# A nanobody on the Leu-Leu-Ser strand of a DNA glycosylase

Near the N-terminus of the G/U mismatch-specific DNA glycosylase from Burkholderiales, a short Leu-Leu-Ser strand runs along the protein surface. Around it lie the face of a helix, a tryptophan on another strand, and a second helix that leads into a histidine-bearing loop. This mix of nonpolar side chains and accessible backbone is the patch that our nanobody covers. All the structures and outcomes here are computed from predicted complexes and their interfaces, and none is measured.

Target sequence: MSTLLQALPPLLSTQTRVLILGSFPGIASLKAQQYYGHPQNQFWKILQTVWPDGAPQQHAQSYAARCDWMLSKGLGLWDVYASCEREGSLDSNIRHAQLNDFAALARHCPDLQAVAHNGAESFKHAKYVQQVMASPMQDKPALEFCRLPSTSPANAAWRFERKLQVWRDLFVQHGLVKP

Starting nanobody: EVQLVESGGGLVQPGGSLRLSCAASGRTDLILVTAWYRQAPGKGRELVAGINIFDATKYADSVKGRFTISRDNAKNTLYLQMNSLRPEDTAVYYCAAGQTFGPAGVSSTPSGYDYWGQGTLVTVSS

A model of the two together, with the target as the first chain:
């Protein structure tokens, strides 16, 4: 009965080294047409904490400028679902989901080193994404696939500082942040 | 390190058709979005049509229903099929390629594209 919802387009560049995959945008994000648009989602707070010089200026600027700033750090964003039916914003309410076509990325992100799933619902599809995105290119290391603690406000089990440490460690591992 | 070469321009009568091609060479793995722009005499460049690697497209209102953008990944070639041509379509047509998806998916501004071809002239005249 619910209207079929469409996810947001990806945010990527050919210089992206780490791709962050969520499950599907929440209501606030769809209304705003902005990734992680809910004010209590900690994604942008994590980025501001990791790169504090200039972070207040990026948040005060337009969403487009904030996306450009994030891309310049070597991050990319997408979700695993292209469309679904859902009431509310909870992942448990997702029905009839269709996956995004990750094969289109396989040749076009030559610097990509890791795909990191933001939360459990996204991580359910990690093997599929890995199968589709595994490059046969002999001169490149295999992509790393991992799970991050969810930035959703529903993740009450992890305090911000614990999430931040795991997220920052991944960024350090892939050269986005100096140790 | 991406080169773009347009072809297929020429003189055509109103109501006629042309198909433009844009051959990409070099580091074509760096191309995430491609577009056709045009520039009429005395005017700025305007987006005609764009397509990204996920087949999302954008068309200028003035060409919707008449022009179709497509690409052939095996040949690294972008096409613009132009039907029902009008004198107002007279312009130099440029192929452009970009290395970034922004929030728009296909940028409508020239600054969203990193590589440009030299252009091919299309003249629509009796």
């Amino acid at each position: 009965m619910s209207t079929l919802l469409q996810a947001l387009p990806p945010l990527l560049s050919t210089q992206t080294r780490v791709l962050i995959l969520g499950s599907f945008p929440g209501i606030a994000s769809l209304k705003a047409q902005q990734y992680y648009g809910h004010p209590q989602n900690q994604f942008w707070k994590i980025l501001q904490t990791v790169w504090p010089d200039g972070a207040p200026q990026q948040h005060a600027q337009s969403y487009a400028a904030r996306c450009d700033w994030m891309l310049s750090k070597g991050l990319g964003l997408w979700d695993v679902y292209a469309s679904c039916e859902r009431e509310g914003s909870l992942d448990s309410n997702i029905r009839h989901a269709q996956l995004n076509d990750f094969a289109a990325l396989a040749r076009h992100c030559p610097d990509l080193q890791a795909v990191a799933h933001n939360g459990a619902e996204s991580f359910k599809h990690a093997k599929y994404v890995q199968q589709v995105m595994a490059s046969p290119m002999q001169d490149k290391p295999a992509l790393e696939f991992c799970r991050l603690p969810s930035t959703s406000p529903a993740n009450a089990a992890w305090r911000f500082e614990r999430k931040l440490q795991v997220w920052r460690d991944l960024f350090v591992q892939h050269g986005l942040v100096k140790p | 390190e991406v080169q773009l070469v347009e072809s297929g321009g020429g003189l055509v009568q109103p109501g006629g058709s042309l198909r433009l091609s844009c051959a990409a060479s070099g580091r074509t793995d760096l191309i995430l979005v491609t577009a056709w722009y045009r520039q009429a005499p005395g005017k700025g460049r305007e987006l005609v049509a764009g397509i990204n690697i996920f087949d999302a497209t954008k068309y200028a209102d003035s060409v919707k229903g008449r022009f179709t953008i497509s690409r052939d990944n095996a040949k690294n070639t972008l096409y613009l099929q132009m039907n029902s041509l009008r004198p107002e379509d007279t312009a130099v047509y440029y192929c452009a390629a970009g290395q970034t998806f922004g929030p728009a998916g296909v940028s409508s501004t020239p600054s969203g594209y990193d590589y440009w071809g030299q252009g091919t002239l299309v003249t629509v005249s009796s």

Residues are numbered sequentially along each chain, without an antibody numbering scheme. Each mutant is made from the working design, the best one so far, and compared with it. Mutations are always in the binder.

## CDR1 and CDR2 around the target's His108

The first mutant, Ile31Tyr + Phe54Ser, is predicted to be very harmful. In the starting design, Ile31 in CDR1 makes a backbone hydrogen bond to target His108, while Phe54 in CDR2 rests among the target's Pro10, Leu12, Trp78, Ala104 and Leu105. The mutant cannot be placed reliably on the target. A small, polar serine seems a poor match for that hydrophobic patch, but the tyrosine could also be responsible.

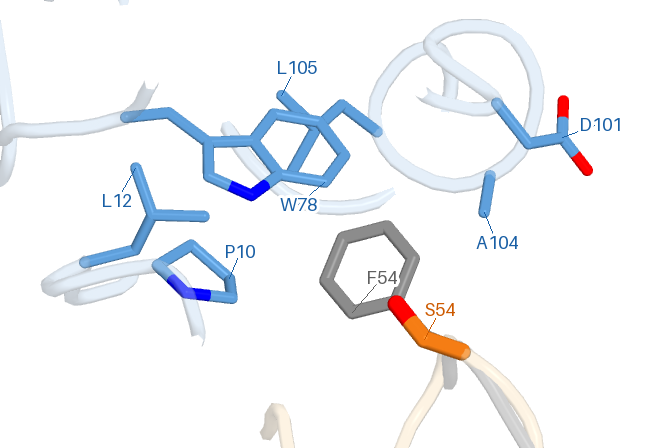
Phe54Ser, with the mutant laid onto the earlier design's pose, shows the old side chain in gray, the new one in orange, and target residues including Pro10, Leu12 and Trp78 in blue. Throughout, dashed lines are the polar contacts of just the one model drawn; a bond that most other predictions lack is treated as absent in the text.

With Ile53Thr, predicted affinity falls steeply. Ile53, in CDR2, lies against target His108, and with threonine there the binding position becomes uncertain. Both side chains branch at the beta carbon, so the loss may reflect threonine's smaller size or its polar hydroxyl.

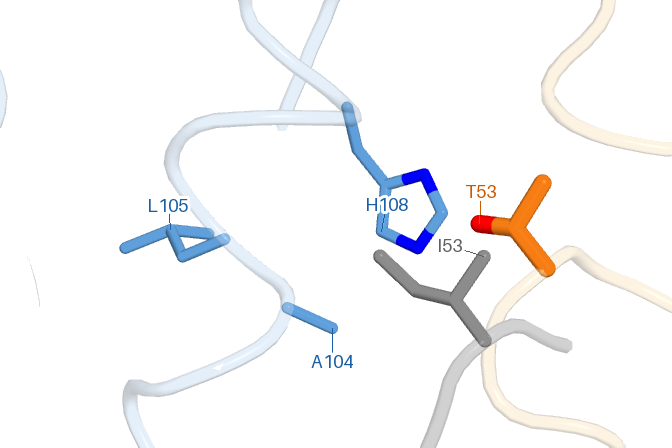
Ile53Thr beside the target's Ala104, Leu105 and His108.

Ile31Leu leaves computed binding about where it was. The backbone hydrogen bond to target His108 gives way to a glancing contact, which suggests that this bond is dispensable, at least with a similarly sized hydrophobic side chain in place. The working design keeps isoleucine.

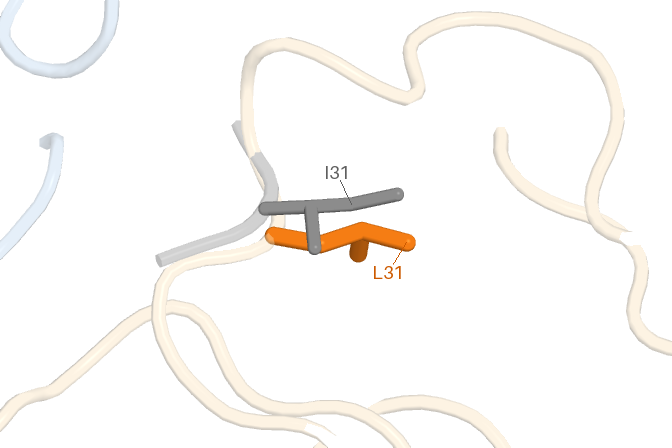
Ile31Leu, with no target residue near enough to draw.

Next along CDR1, Leu32Tyr sends predicted affinity sharply down. Leu32 spans two parts of the target, touching Leu12, Ser13 and Thr14 as well as His108. The tyrosine mutant has no trustworthy pose, though a plausible reading is that its long, rigid ring cannot fit the space between them.

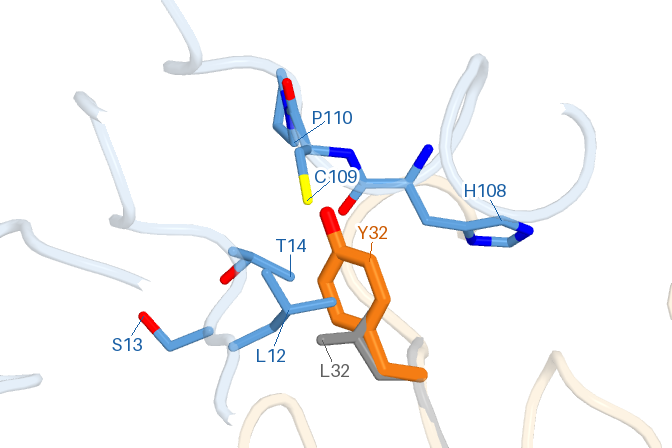
Leu32Tyr, laid onto the earlier pose, among target residues including Leu12, Ser13, Thr14 and His108.

In CDR2, Asn52Asp is predicted to be very helpful, and it joins the working design. The mutation adds a negative charge with little change in shape, yet neither residue keeps a steady contact with the target. Elsewhere, binder Phe54 gains contact with target Asp101, and binder Pro103 loses contact with target Leu11. The aspartate may adjust how CDR2 sits, but these contacts do not explain so large a gain.

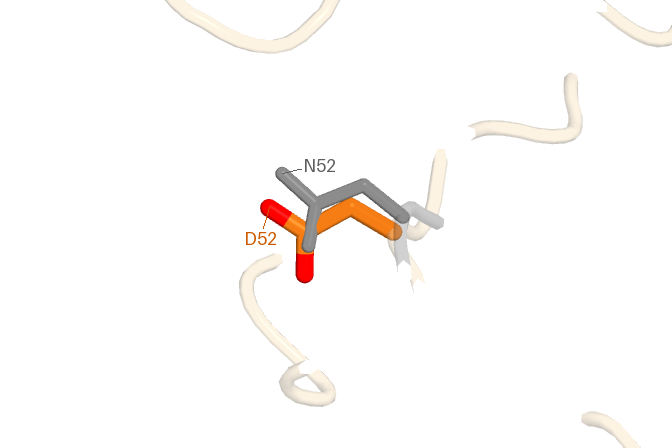
Asn52Asp, with no target residue within drawing range.

## The rim near the target's Pro110 and Pro9

Computed binding goes down with Arg27Ala. This CDR1 arginine only grazes target Pro110, and alanine makes no lasting contact, although binder Leu30 now settles against that proline. Such a light touch hardly accounts for the loss, so arginine's charge or its influence on the loop may matter.

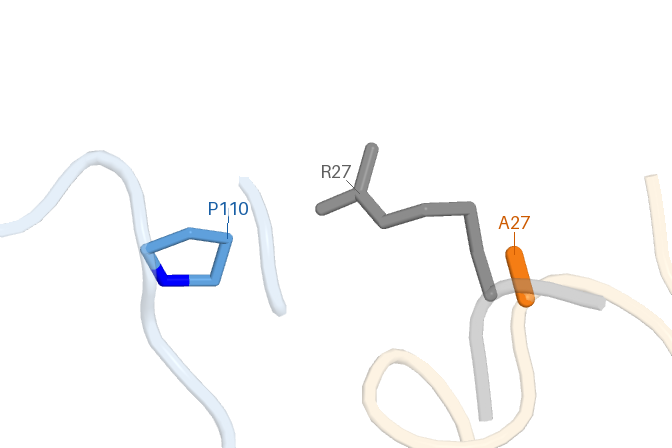
Arg27Ala next to the target's Pro110.

Leu30Val, also in CDR1, brings a large fall in predicted affinity. Both leucine and valine lean on target Thr14, and binder Pro103 even regains target Leu11, so the contacts offer no clear cause. Valine is shorter and branches closer to the backbone, which could loosen the fit or alter the loop's shape.

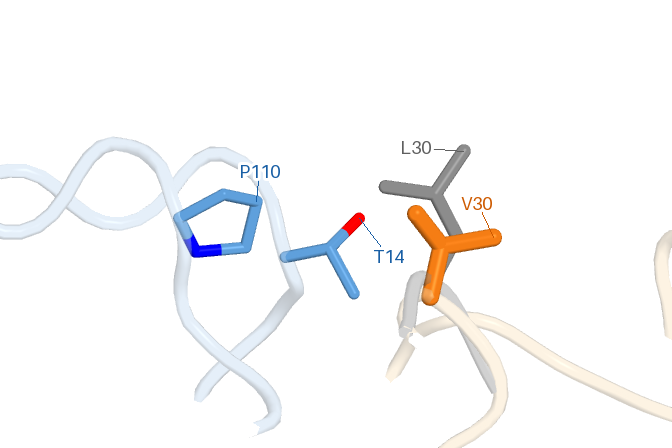
Leu30Val with the target's Thr14 and Pro110.

In the binder's CDR3, Ala104Ile is predicted to be strongly harmful. The alanine brushes target Pro9, while isoleucine brushes both Pro9 and Gln33 of the target without nestling against either. The added bulk finds no real packing and perhaps disturbs the CDR3 loop.

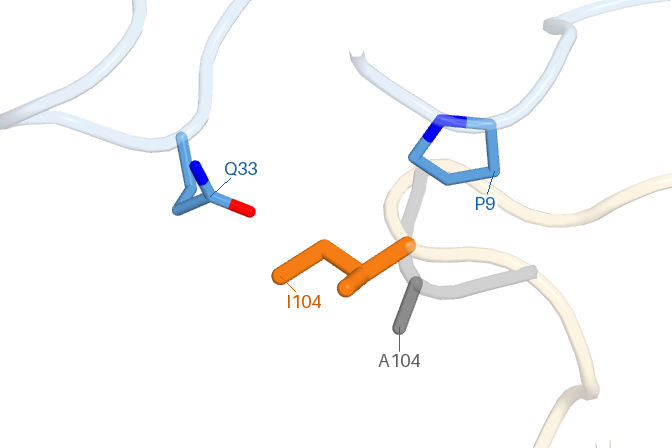
Binder mutation Ala104Ile near the target's Pro9 and Gln33.

## From the histidine loop to the helix face

Ile31Ala lowers computed binding by a wide margin. The backbone hydrogen bond to target His108 fades to a faint contact. CDR3 contacts change too: binder Thr100 leaves target Ser13, while binder Phe101 and Pro103 pick up target Pro9 and Leu11, respectively. Since leucine gives up the same hydrogen bond at no predicted cost, the likelier cause is lost side-chain bulk, which may support the binder's own loops.

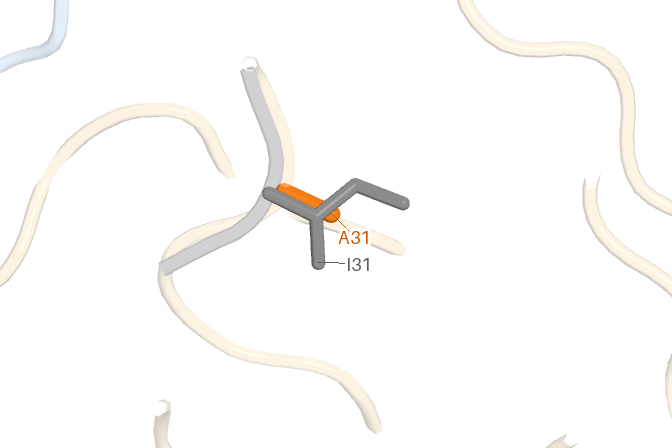
Ile31Ala, with no target residue close enough to appear.

For Ile31Thr + Pro103Ile, predicted affinity drops heavily. In the working design, Ile31 has its backbone bond to target His108, and Pro103 in CDR3 sits on the target helix at Tyr63, Ala64 and Cys67. No dependable pose emerges for the mutant. A smaller, polar residue at 31 or the loss of proline's rigid ring could each do damage, and this pair cannot separate them.

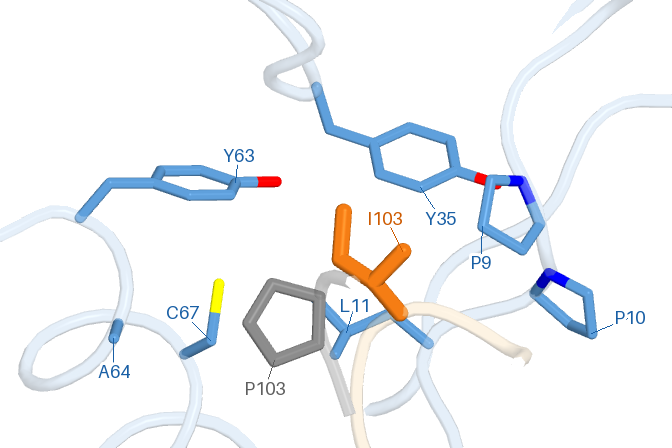
Pro103Ile, laid onto the earlier pose, with target residues including Leu11, Tyr63, Ala64 and Cys67.

## The target's Trp78 patch and neighboring strand

Phe54Leu + Gln99Gly raises predicted affinity, and both mutations are carried forward. Leu54 keeps the phenylalanine's contacts with target Pro10 and Trp78 but gives up those with target Asp101 and Ala104. In CDR3, Gly99 retains the backbone-to-backbone hydrogen bond with target Thr14 while shedding glutamine's additional hydrogen bond and packing there. The retained contacts appear to be the important ones, and smaller residues may let the loops settle more comfortably. Neither mutation can take the credit alone.

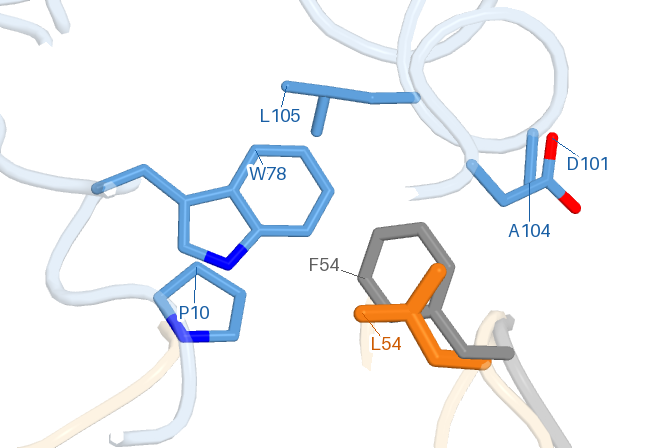
Phe54Leu against the target's Pro10, Trp78, Asp101, Ala104 and Leu105.

With Leu32His + Leu54Asp, computed binding goes far down. Beforehand, Leu32 touches the target's Ser13, Thr14 and His108, and Leu54 covers its Pro10 and Trp78. Afterwards the binder has no reliable placement. Both mutations put polar groups where leucines were packed, and burying aspartate's charge would probably be costly, although their separate effects are unknown.

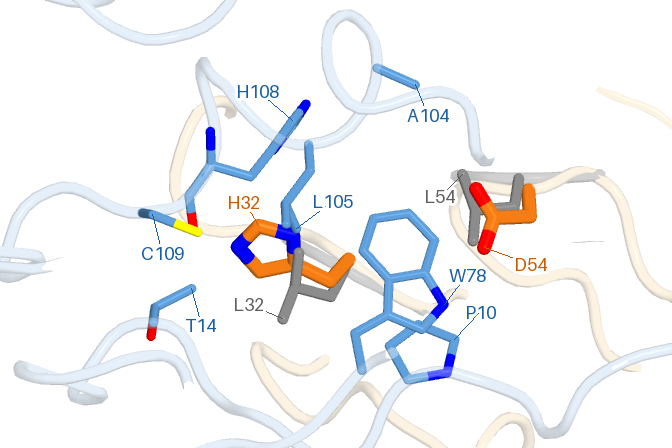
Leu32His + Leu54Asp, laid onto the earlier pose, with target residues including Pro10, Thr14, Trp78 and His108.

Thr100Arg is predicted to be harmless, with no real gain. Arginine preserves this CDR3 position's contact with target Ser13 and adds a salt bridge to target Asp68, while binder Leu32 gains contact with target Leu12. The cost of stripping water from the charges and ordering a long side chain may cancel the attraction. Threonine stays.

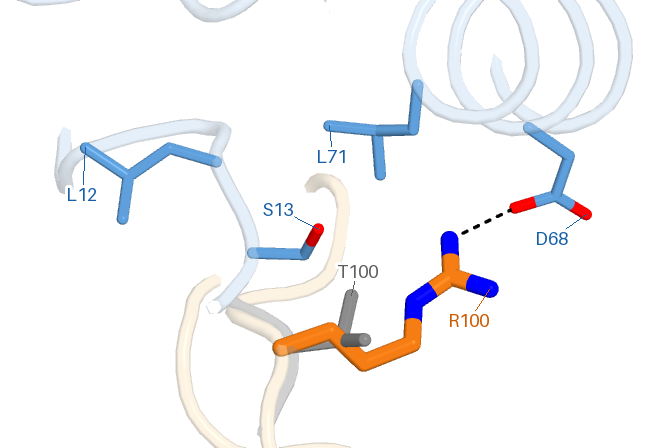
Thr100Arg with the target's Leu12, Ser13, Asp68 and Leu71.

## Beside the target's Pro110 and Pro10

Back in CDR1, Arg27His makes predicted affinity fall sharply. Arginine's slight contact with target Pro110 disappears, and histidine finds no steady partner. Histidine is shorter and mostly uncharged at neutral pH, but the contacts leave the size of the penalty unexplained.

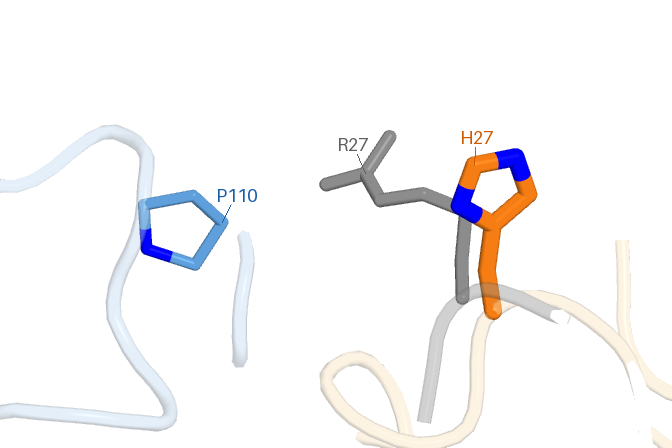
Arg27His beside the target's Pro110.

Arg27Ser is predicted to be harmful. Like alanine, serine loses the light touch on target Pro110 and forms nothing stable in its place. Being polar is apparently not enough to stand in for arginine.

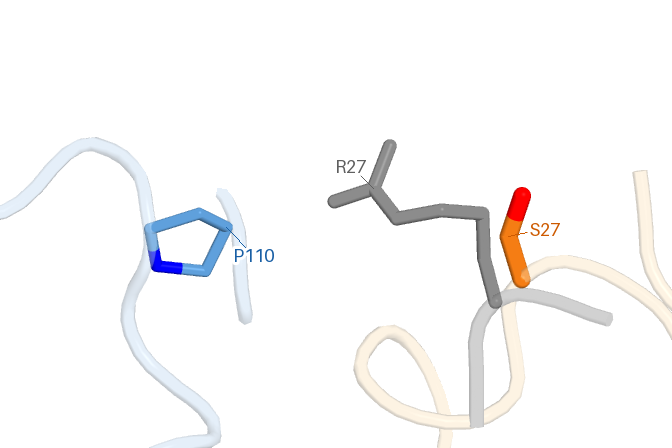
Arg27Ser near the target's Pro110.

Computed binding goes up with Phe101Ile, which enters the working design. Isoleucine keeps this CDR3 position's backbone-to-backbone hydrogen bond with target Leu12 and its packing against target Pro10, but no longer packs against Leu12. Binder Leu32 now reaches that leucine, and binder Pro103 meets target Leu11. Removing the aromatic ring may let these neighbors close in on the strand.

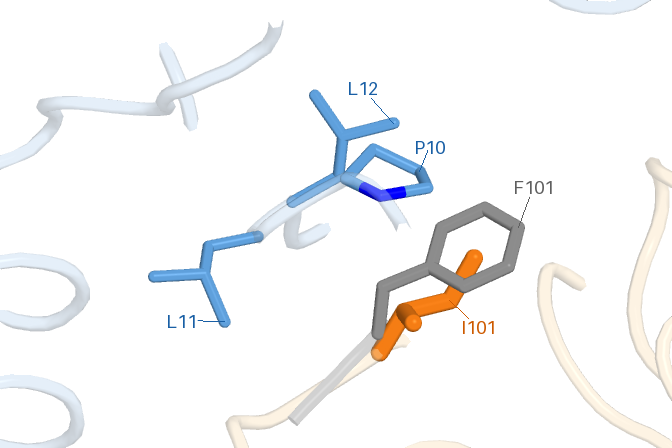
Phe101Ile along the target's Pro10, Leu11 and Leu12.

Arg27Leu reduces predicted affinity. Where arginine skims target Pro110, leucine has no consistent contact. With small, polar, aromatic and now larger aliphatic replacements all faring worse, arginine's reach or positive charge is the likely asset, though no charged partner shows up among its contacts.

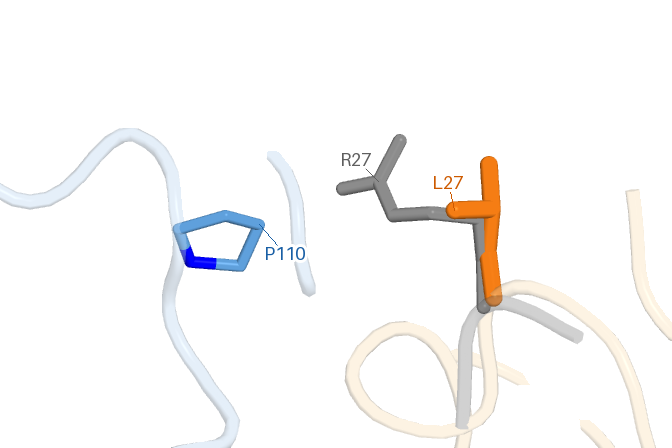
Arg27Leu with the target's Pro110.

Leu54Ile is predicted to be neutral. Isoleucine rests on target Pro10 and Trp78 just as leucine does, suggesting that this patch accepts either branching pattern in a hydrophobic side chain of this size. Leucine remains in place.

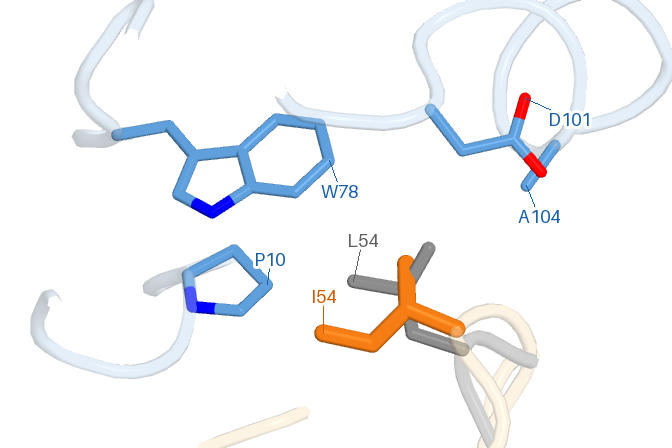
Leu54Ile facing the target's Pro10, Trp78, Asp101 and Ala104.

## The whole interface

The best design overall carries Asn52Asp + Phe54Leu + Gln99Gly + Phe101Ile. Its computed binding is far better than that of the starting nanobody, and its interface is predicted with confidence.

Final nanobody: EVQLVESGGGLVQPGGSLRLSCAASGRTDLILVTAWYRQAPGKGRELVAGIDILDATKYADSVKGRFTISRDNAKNTLYLQMNSLRPEDTAVYYCAAGGTIGPAGVSSTPSGYDYWGQGTLVTVSS

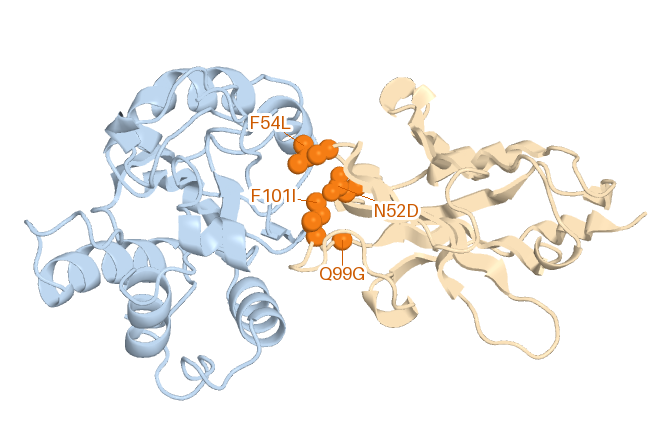
The whole final complex, with the target in pale blue, the binder in pale orange and the side chains that differ from the start as orange spheres.

The predictions favor a binder that holds the target's strand region through backbone hydrogen bonds, from binder position 99 to target Thr14 and from 101 to target Leu12, and surrounds them with moderately sized nonpolar side chains. Isoleucine is preferred to phenylalanine at 101, and glycine serves at 99, where it is tested only alongside a change at 54. Binder Pro103 covers the adjoining helix face.

In the other loops, the predictions favor leucines at binder positions 30 and 32 near target Thr14, isoleucine at 53 against target His108, and leucine or isoleucine at 54 over target Pro10 and Trp78. Some binder positions matter despite little direct packing: 27 does best with arginine, 31 with isoleucine or leucine, and 52 with aspartate.

The changes to avoid are extra bulk at binder positions 32 and 104, shorter side chains at 30 and 31, and a polar threonine at 53. Polar residues at 32 and 54 and the loss of Pro103 also look risky, though that evidence comes mostly from paired mutations. A salt bridge from position 100 to target Asp68 is tolerated but adds no predicted affinity.